# Nanobody design against ribosomal protein uL13

The target is large ribosomal subunit protein uL13 from the Parcubacteria group, possibly a single domain of it.

Target sequence: MTMARIIHTIDAADKIAGRLASQIAVLLQGKHKPSYQPNIDGGDAVHIENAGKMRFSGKKLEKKVYHRFTGYPGGIRTTRLSELFENRPEHVLRMMVQNMLPKNKLRNGMLKRLSFVKDKK

Starting nanobody, numbered sequentially along the chain: QVQLQESGGGLVQAGGSLRLSCAASGSISEMDIMGWYRQAPGKQREFVAISLIFGSTYAGSVKGRFTISRDNAKNTVYLQMNSLEPEDTAVYYCNVVQLRNKYWGQGTQVTVSA

This is the structural model for those sequences.
């Protein structure tokens, strides 16, 4: 494939996280391109600003939880969305996008093209 | 289903301007991605511009000359094309991209004479 990847710089401030994640997933897959083929990783790169300023619809921030098997003593771990978003907003958006991508061999490459611009402090 | 209607194409001399419009109807949301692509004779369809909920992205060859804008109340995307050059001659296509579907318009011809 000779098509150049496009870099999309996106300000996440005041955007509903689920809606933003959906657009990011389309861009990373390249579904917006006429040349899209599901077995070829021809998607774009996405750079996110201000992930910590995202909003959530309804009461998801208060009520959503994540369950993970940690692989260490203590077994299953439960983390609230509010806690994860407060501490790691970039990770929250990345997880949401990951869940919207096809579970195939191209997914990790697509996710590597999602990056976050560090806020100046 | 989504239906797309492009308009605003035509013949223009080099250095001139045109404004393309694309009205979308049917099952469409302001969250859906709208954009413009073009296809010159004998070439592959290429990216021109895309309108996202938070901004716009342009092909390098049109950046600074073309401006995409969107009126969400009318579900219409526009392409303002300034400083047109003969190499901009192409059929311009609007598209709408949803998570599971994409739709194309029938295209509008833009011809730029030297």
């Amino acid at each position: 494939m000779t098509m150049a990847r496009i870099i999309h710089t996106i300000d996440a401030a005041d955007k509903i996280a689920g809606r933003l994640a959906s657009q990011i997933a389309v861009l990373l897959q390249g579904k917006h391109k006429p040349s899209y083929q599901p077995n070829i990783d021809g998607g774009d790169a996405v750079h996110i600003e201000n992930a910590g300023k995202m909003r959530f619809s309804g009461k998801k921030l208060e009520k959503k939880v994540y369950h993970r098997f940690t692989g260490y003593p203590g077994g299953i771990r439960t983390t609230r969305l509010s806690e994860l978003f407060e501490n790691r907003p970039e990770h929250v958006l990345r997880m949401m996008v990951q869940n919207m991508l096809p579970k195939n061999k191209l997914r990790n490459g697509m996710l590597k093209r999602l990056s976050f611009v560090k806020d100046k402090k | 289903q989504v239906q797309l209607q492009e308009s605003g194409g035509g013949l223009v001399q080099a250095g001139g301007s045109l404004r393309l419009s694309c009205a979308a109807s049917g099952s469409i949301s302001e969250m859906d991605i709208m954009g413009w692509y073009r296809q010159a004779p004998g070439k592959q369809r290429e990216f021109v511009a895309i309108s996202l909920i938070f901004g716009s992205t342009y092909a390098g060859s049109v950046k600074g000359r073309f401006t995409i804008s969107r009126d969400n109340a009318k579900n219409t995307v526009y392409l303002q094309m300034n400083s047109l050059e003969p190499e901009d001659t192409a059929v311009y296509y609007c598209n709408v991209v949803q998570l599971r579907n994409k739709y194309w318009g029938q295209g509008t011809q833009v011809t730029v004479s030297a």

All structures and binding outcomes here are computed predictions, not measurements.

## 1. M31I + R100N

What happens with a branched side chain in the binder's CDR1 and a neutral one in CDR3?

Result: The mutant ranks higher and becomes the incumbent, the best design so far. I31 loses methionine's contacts with target R19 and Q23, while N100, unlike arginine, grazes target K31. New packing elsewhere, against target M1, M3 and I10, may explain the gain.

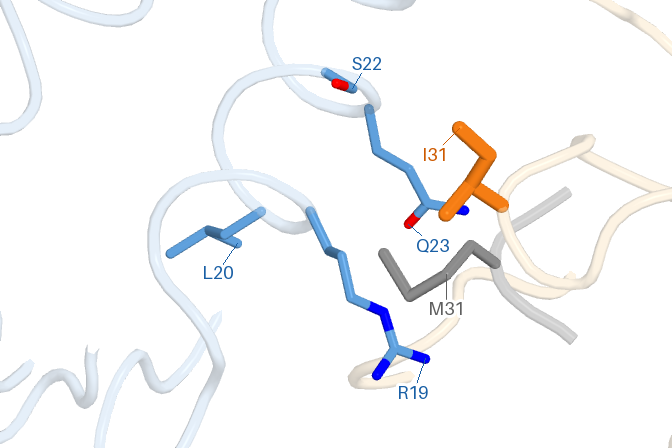
M31I near target R19 and Q23, with the old side chain gray, the new one orange and target residues blue. Each close-up shows one of several predicted models, with close polar atoms joined by dashes; some don't hold up in repeat predictions, and the text doesn't count them.

## 2. E30D + F54H

What follows from a shorter acid in CDR1 and a more polar ring in CDR2?

Result: Computed binding drops sharply, and no reliable pose emerges. In the incumbent, E30 forms a salt bridge with target R19, and F54 rests against target K15, R19 and L20. Either swap could be responsible.

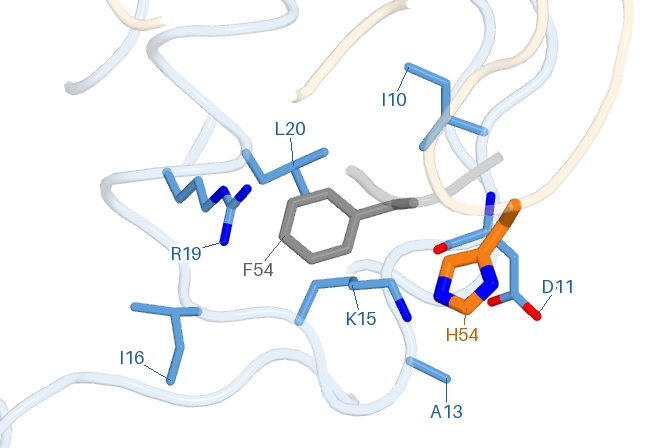
F54H near target K15, R19 and L20.

## 3. F54S + K102Q

How does serine in CDR2 fare alongside glutamine in CDR3?

Result: The modelled interface improves greatly, making this the incumbent. S54 trades the ring's packing for contact with target D11, including a hydrogen bond to its backbone. Q102 bonds to the backbone of target K31 as well as K33, and removes a positive charge near those lysines. Both changes plausibly help.

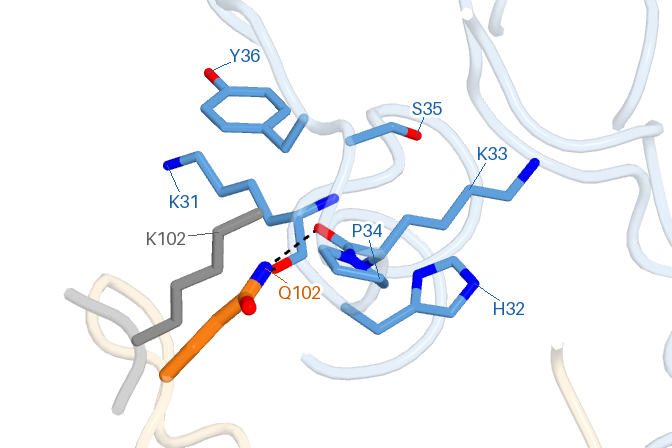
K102Q beside target K31, H32 and K33.

## 4. D32E + I53V

What if CDR1 gains a methylene and CDR2 loses one?

Result: This mutant ranks far lower. Where D32 only brushed target Q23, E32 hydrogen-bonds to it and to target S22. However, V53 loses isoleucine's packing against target R19 and L20, suggesting that the missing hydrophobic contact outweighs the new bonds.

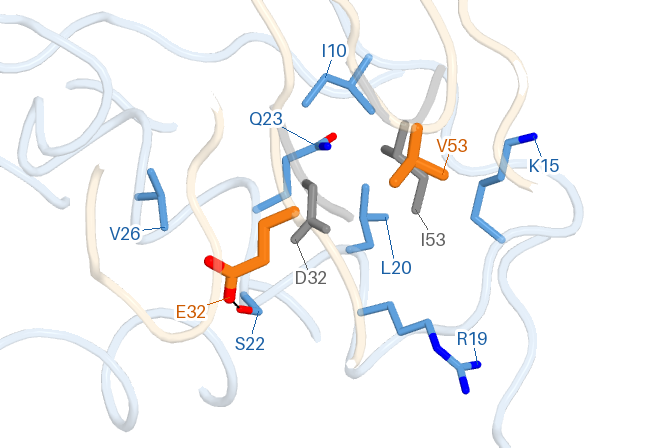
I53V and D32E near target R19, L20, S22 and Q23.

## 5. E30S + L52E

What happens when an acid leaves CDR1 and another enters CDR2?

Result: Computed binding falls steeply, with no dependable pose. The swaps remove E30's salt bridge to target R19 and replace a leucine nestled among target H8, I10, Q23 and L27. A charge is probably costly in that largely hydrophobic spot.

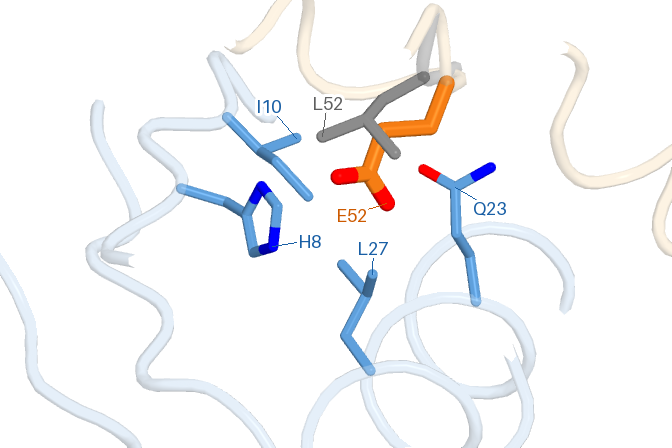
L52E laid onto the incumbent's pose, among target H8, I10, Q23 and L27.

## 6. E30R + T57S

What comes of reversing a CDR1 charge and removing a CDR2 methyl group?

Result: The modelled interface deteriorates. R30 puts a like charge beside target R19, although binder D32 takes over the salt bridge. S57 keeps threonine's hydrogen bond to target H8 but loses its packing. Either could contribute.

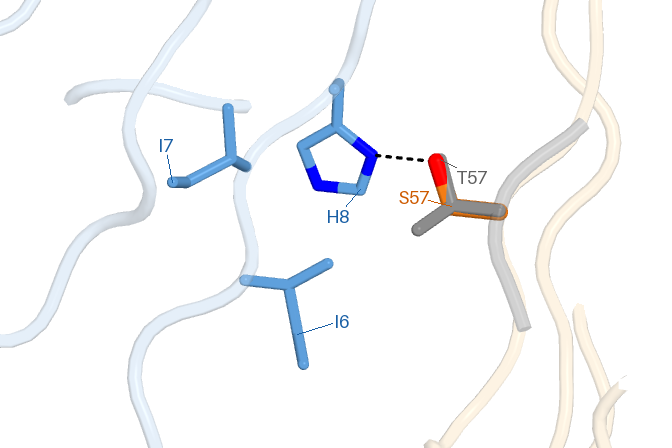
T57S beside target I6, I7 and H8.

## 7. I33G + L52T

How does the binder respond to smaller residues in CDR1 and CDR2?

Result: It ranks far lower, and its placement becomes uncertain. The incumbent's I33 covers target Q23, V26 and L27, and L52 shares Q23 and L27. Shrinking both probably strips much of the cover from this helix.

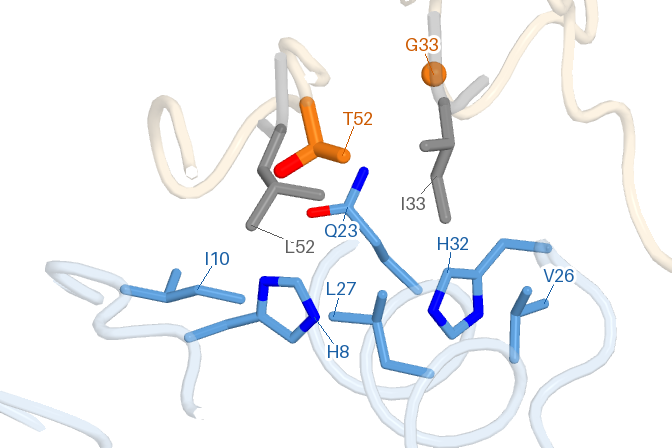
L52T and I33G laid onto the incumbent's pose, near target Q23, V26 and L27.

## 8. E30Q + V97H

What do an amide in CDR1 and a histidine in CDR3 do?

Result: Computed binding goes down markedly. Q30 still lies against target R19, without the salt bridge. H97 loses valine's packing on target H32 and only skims target V26 and K31, so the larger, polar ring may fit poorly.

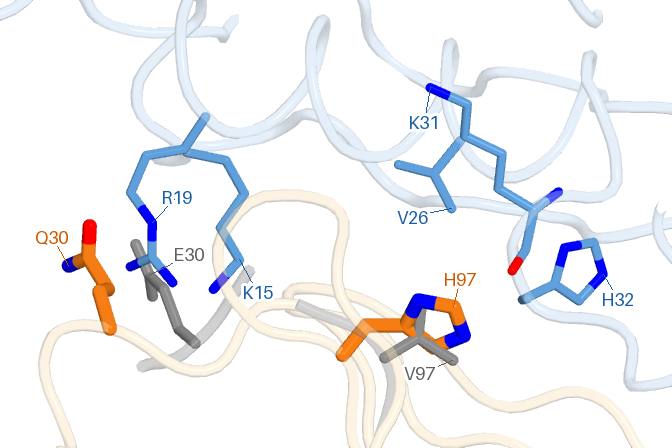
V97H and E30Q with target R19, V26, K31 and H32.

## 9. E30D + L99D

What is the effect of aspartate in both CDR1 and CDR3?

Result: The ranking is essentially unchanged, and the incumbent stays. D30 preserves the salt bridge to target R19, while D99 gives up only faint contacts with target S22, V26 and K31. This tolerance of E30D points to F54H as the likelier problem in mutant 2.

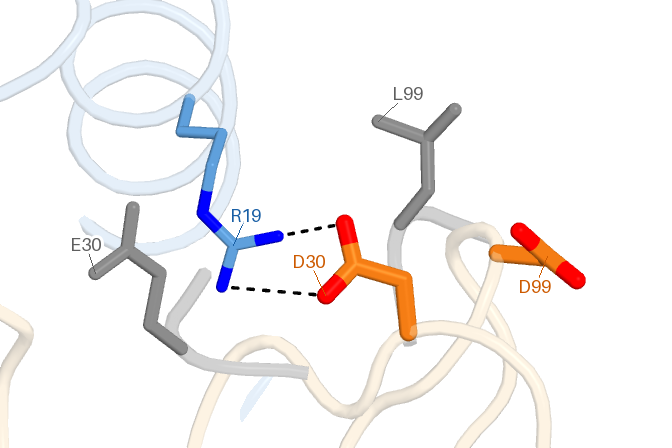
E30D and L99D with target R19, the old binder laid onto the new pose.

## 10. L52Y + L99Y

How do tyrosines in CDR2 and CDR3 compare with leucines?

Result: The modelled interface deteriorates badly. Y52 retains target I10 but loses H8, Q23 and L27, and binder I53 slips off target L20. Y99 just grazes target V26. The ring at 52 seems too bulky for leucine's place.

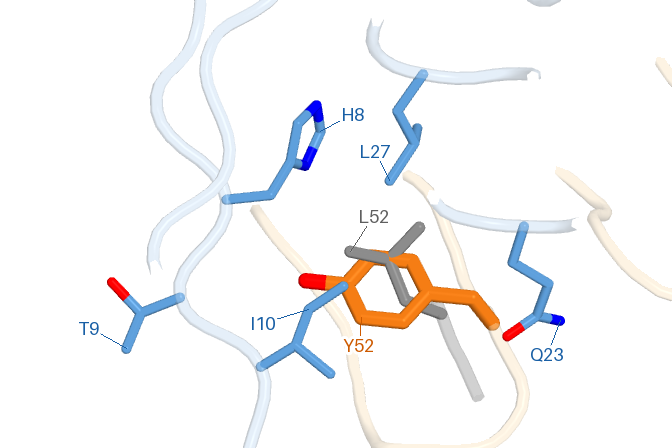
L52Y among target H8, I10, Q23 and L27.

## 11. D32N + I50H

What follows from neutralizing a CDR1 acid and placing histidine in CDR2?

Result: The mutant ranks lower. N32 adds hydrogen bonds to target S22 and Q23, and H50 touches target H32 as isoleucine did. These contacts do not explain the decline.

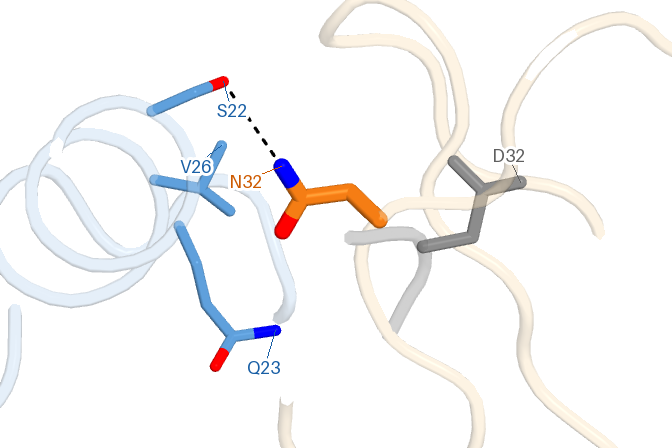
D32N near target S22, Q23 and V26.

## 12. I50M + L99R

What do long, flexible side chains in CDR2 and CDR3 change?

Result: Computed binding goes down steeply. M50 reaches target H8 as well as H32, while R99 finds no lasting partner. Binder L52 loses target H8 and I10, and S54 loses its bond to target D11, so methionine may be displacing its own loop.

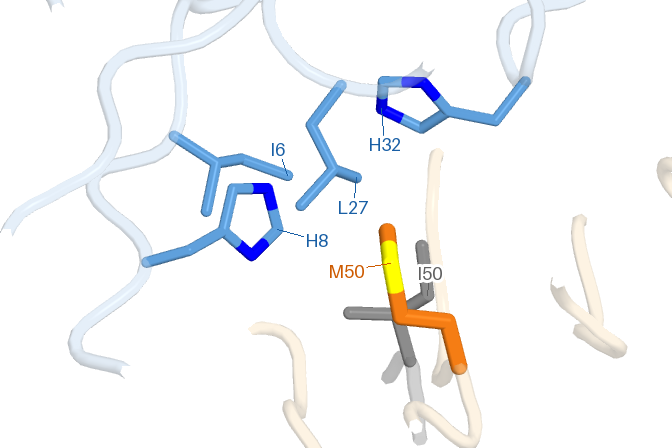
I50M among target I6, H8, L27 and H32.

## 13. E30Y + N100G

How does an aromatic residue in CDR1 fare with glycine in CDR3?

Result: Computed binding holds about level, so the incumbent remains. Y30 leans on target R19 without a salt bridge, and G100 loses asparagine's hydrogen bond to target K31. Neither interaction appears essential, though binder D32's new contacts with target S22 and V26 may compensate.

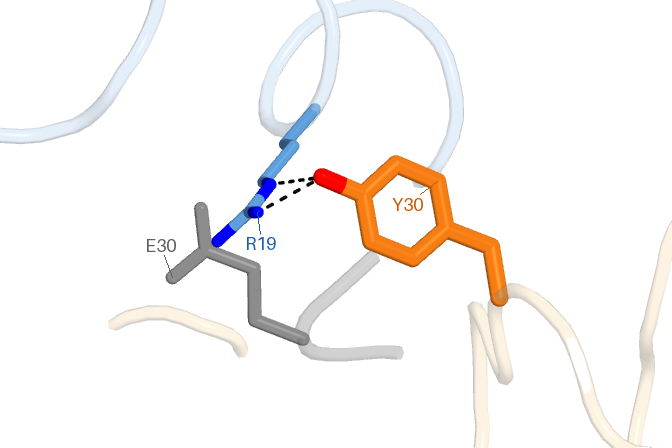
E30Y with target R19, the old binder laid onto the new pose.

## 14. S54R + Q102W

What happens with large side chains in CDR2 and CDR3?

Result: The mutant ranks much lower and has no trustworthy pose. The incumbent's S54 bonds to the backbone of target D11, and Q102 to that of target K31 and K33. Bulk at either position could obstruct such close approaches.

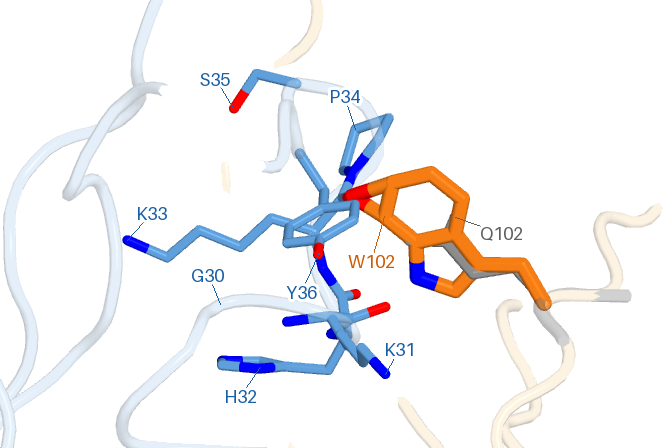
Q102W beside target K31, H32, K33 and P34.

## 15. T57F + N100E

What comes of a phenyl ring in CDR2 and an acid in CDR3?

Result: Computed binding plunges, leaving the pose unresolved. Phenylalanine cannot reproduce threonine's side-chain hydrogen bonding beside target H8 and may crowd that strand. E100 replaces an asparagine bonded to target K31, and its share of the loss is unknown.

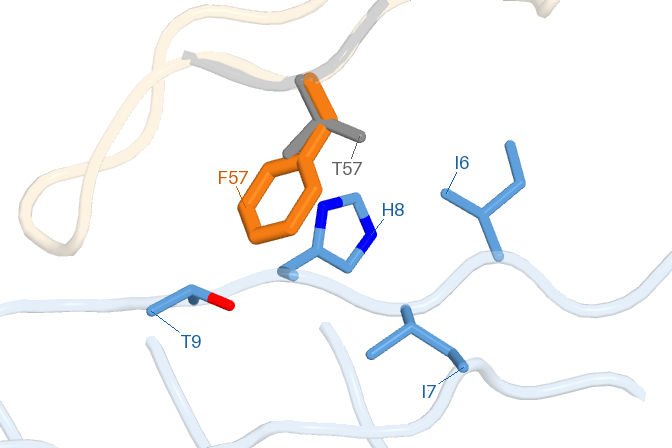
T57F laid onto the incumbent's pose, beside target I6, H8 and T9.

## 16. L52I + I53S

How does CDR2 respond to an isomer of leucine followed by serine?

Result: The modelled interface deteriorates severely. I52 keeps target I10 and L27 but loses H8 and Q23. S53 hydrogen-bonds to target Q23 yet gives up all of isoleucine's packing. Both side-chain shape and hydrophobic area seem to matter here.

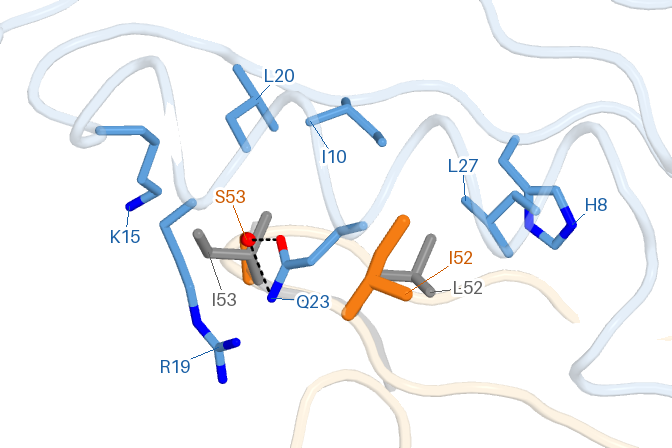
I53S and L52I near target H8, I10, L20, Q23 and L27.

## 17. S54G + L99N

What do glycine in CDR2 and asparagine in CDR3 bring?

Result: Computed binding goes up, and this mutant becomes the incumbent. G54 makes a backbone-to-backbone hydrogen bond with target D11, perhaps because glycine permits a close approach. N99 sheds leucine's faint contacts. Binder D32 gains a salt bridge to target R19, while I53 loses target L20. Neither swap can be credited alone.

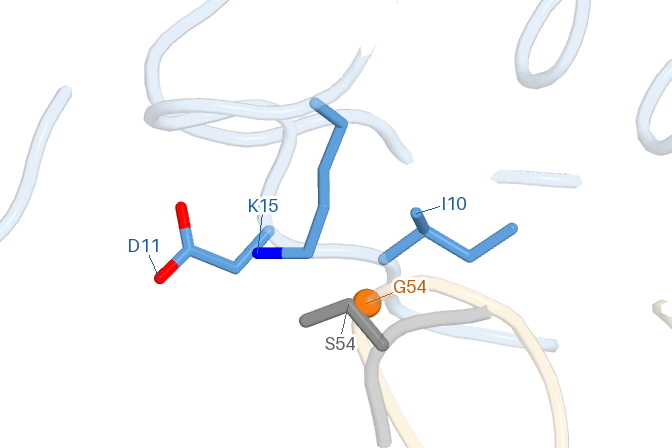
S54G beside target I10, D11 and K15.

## What this target wants

The best design overall carries M31I + F54G + L99N + R100N + K102Q and ranks far above the start.

Final sequence: QVQLQESGGGLVQAGGSLRLSCAASGSISEIDIMGWYRQAPGKQREFVAISLIGGSTYAGSVKGRFTISRDNAKNTVYLQMNSLEPEDTAVYYCNVVQNNNQYWGQGTQVTVSA

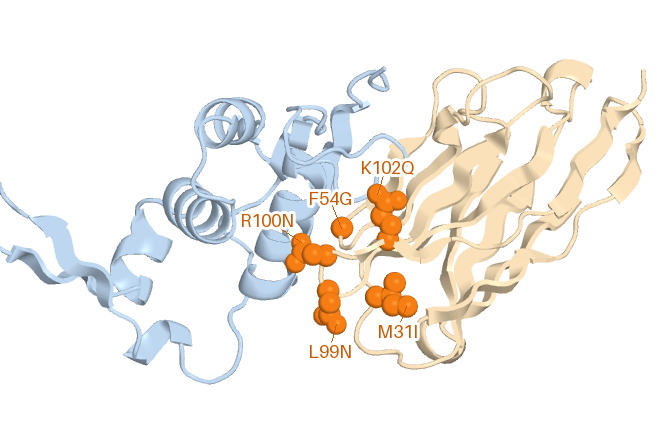
The final complex, with the target pale blue, the binder pale orange and side chains that differ from the start as orange spheres.

The predictions favor a closely fitted aliphatic core, though paired swaps make each position's role an inference. Binder I33, L52 and I53 cover the target helix around Q23, with L52 also reaching target H8 and I10. Binder I50 and V97 meet target H32, and framework Y37, F47 and W104 add packing against target M3, I6 and P34.

Around this core, the predictions favor glycine or serine at binder 54 for the target's D11 backbone, threonine at 57 for target H8, and glutamine at 102 for the backbone of target K31 and K33. Acids at binder 30 and 32 complement target R19, although positions 30, 99 and 100 tolerate some variety.

They disfavor reshaping or charging binder L52, shrinking I33 or I53, replacing I50 or V97, and putting bulk at 54, 57 or 102. Extra hydrogen bonds do not appear to repay lost core packing.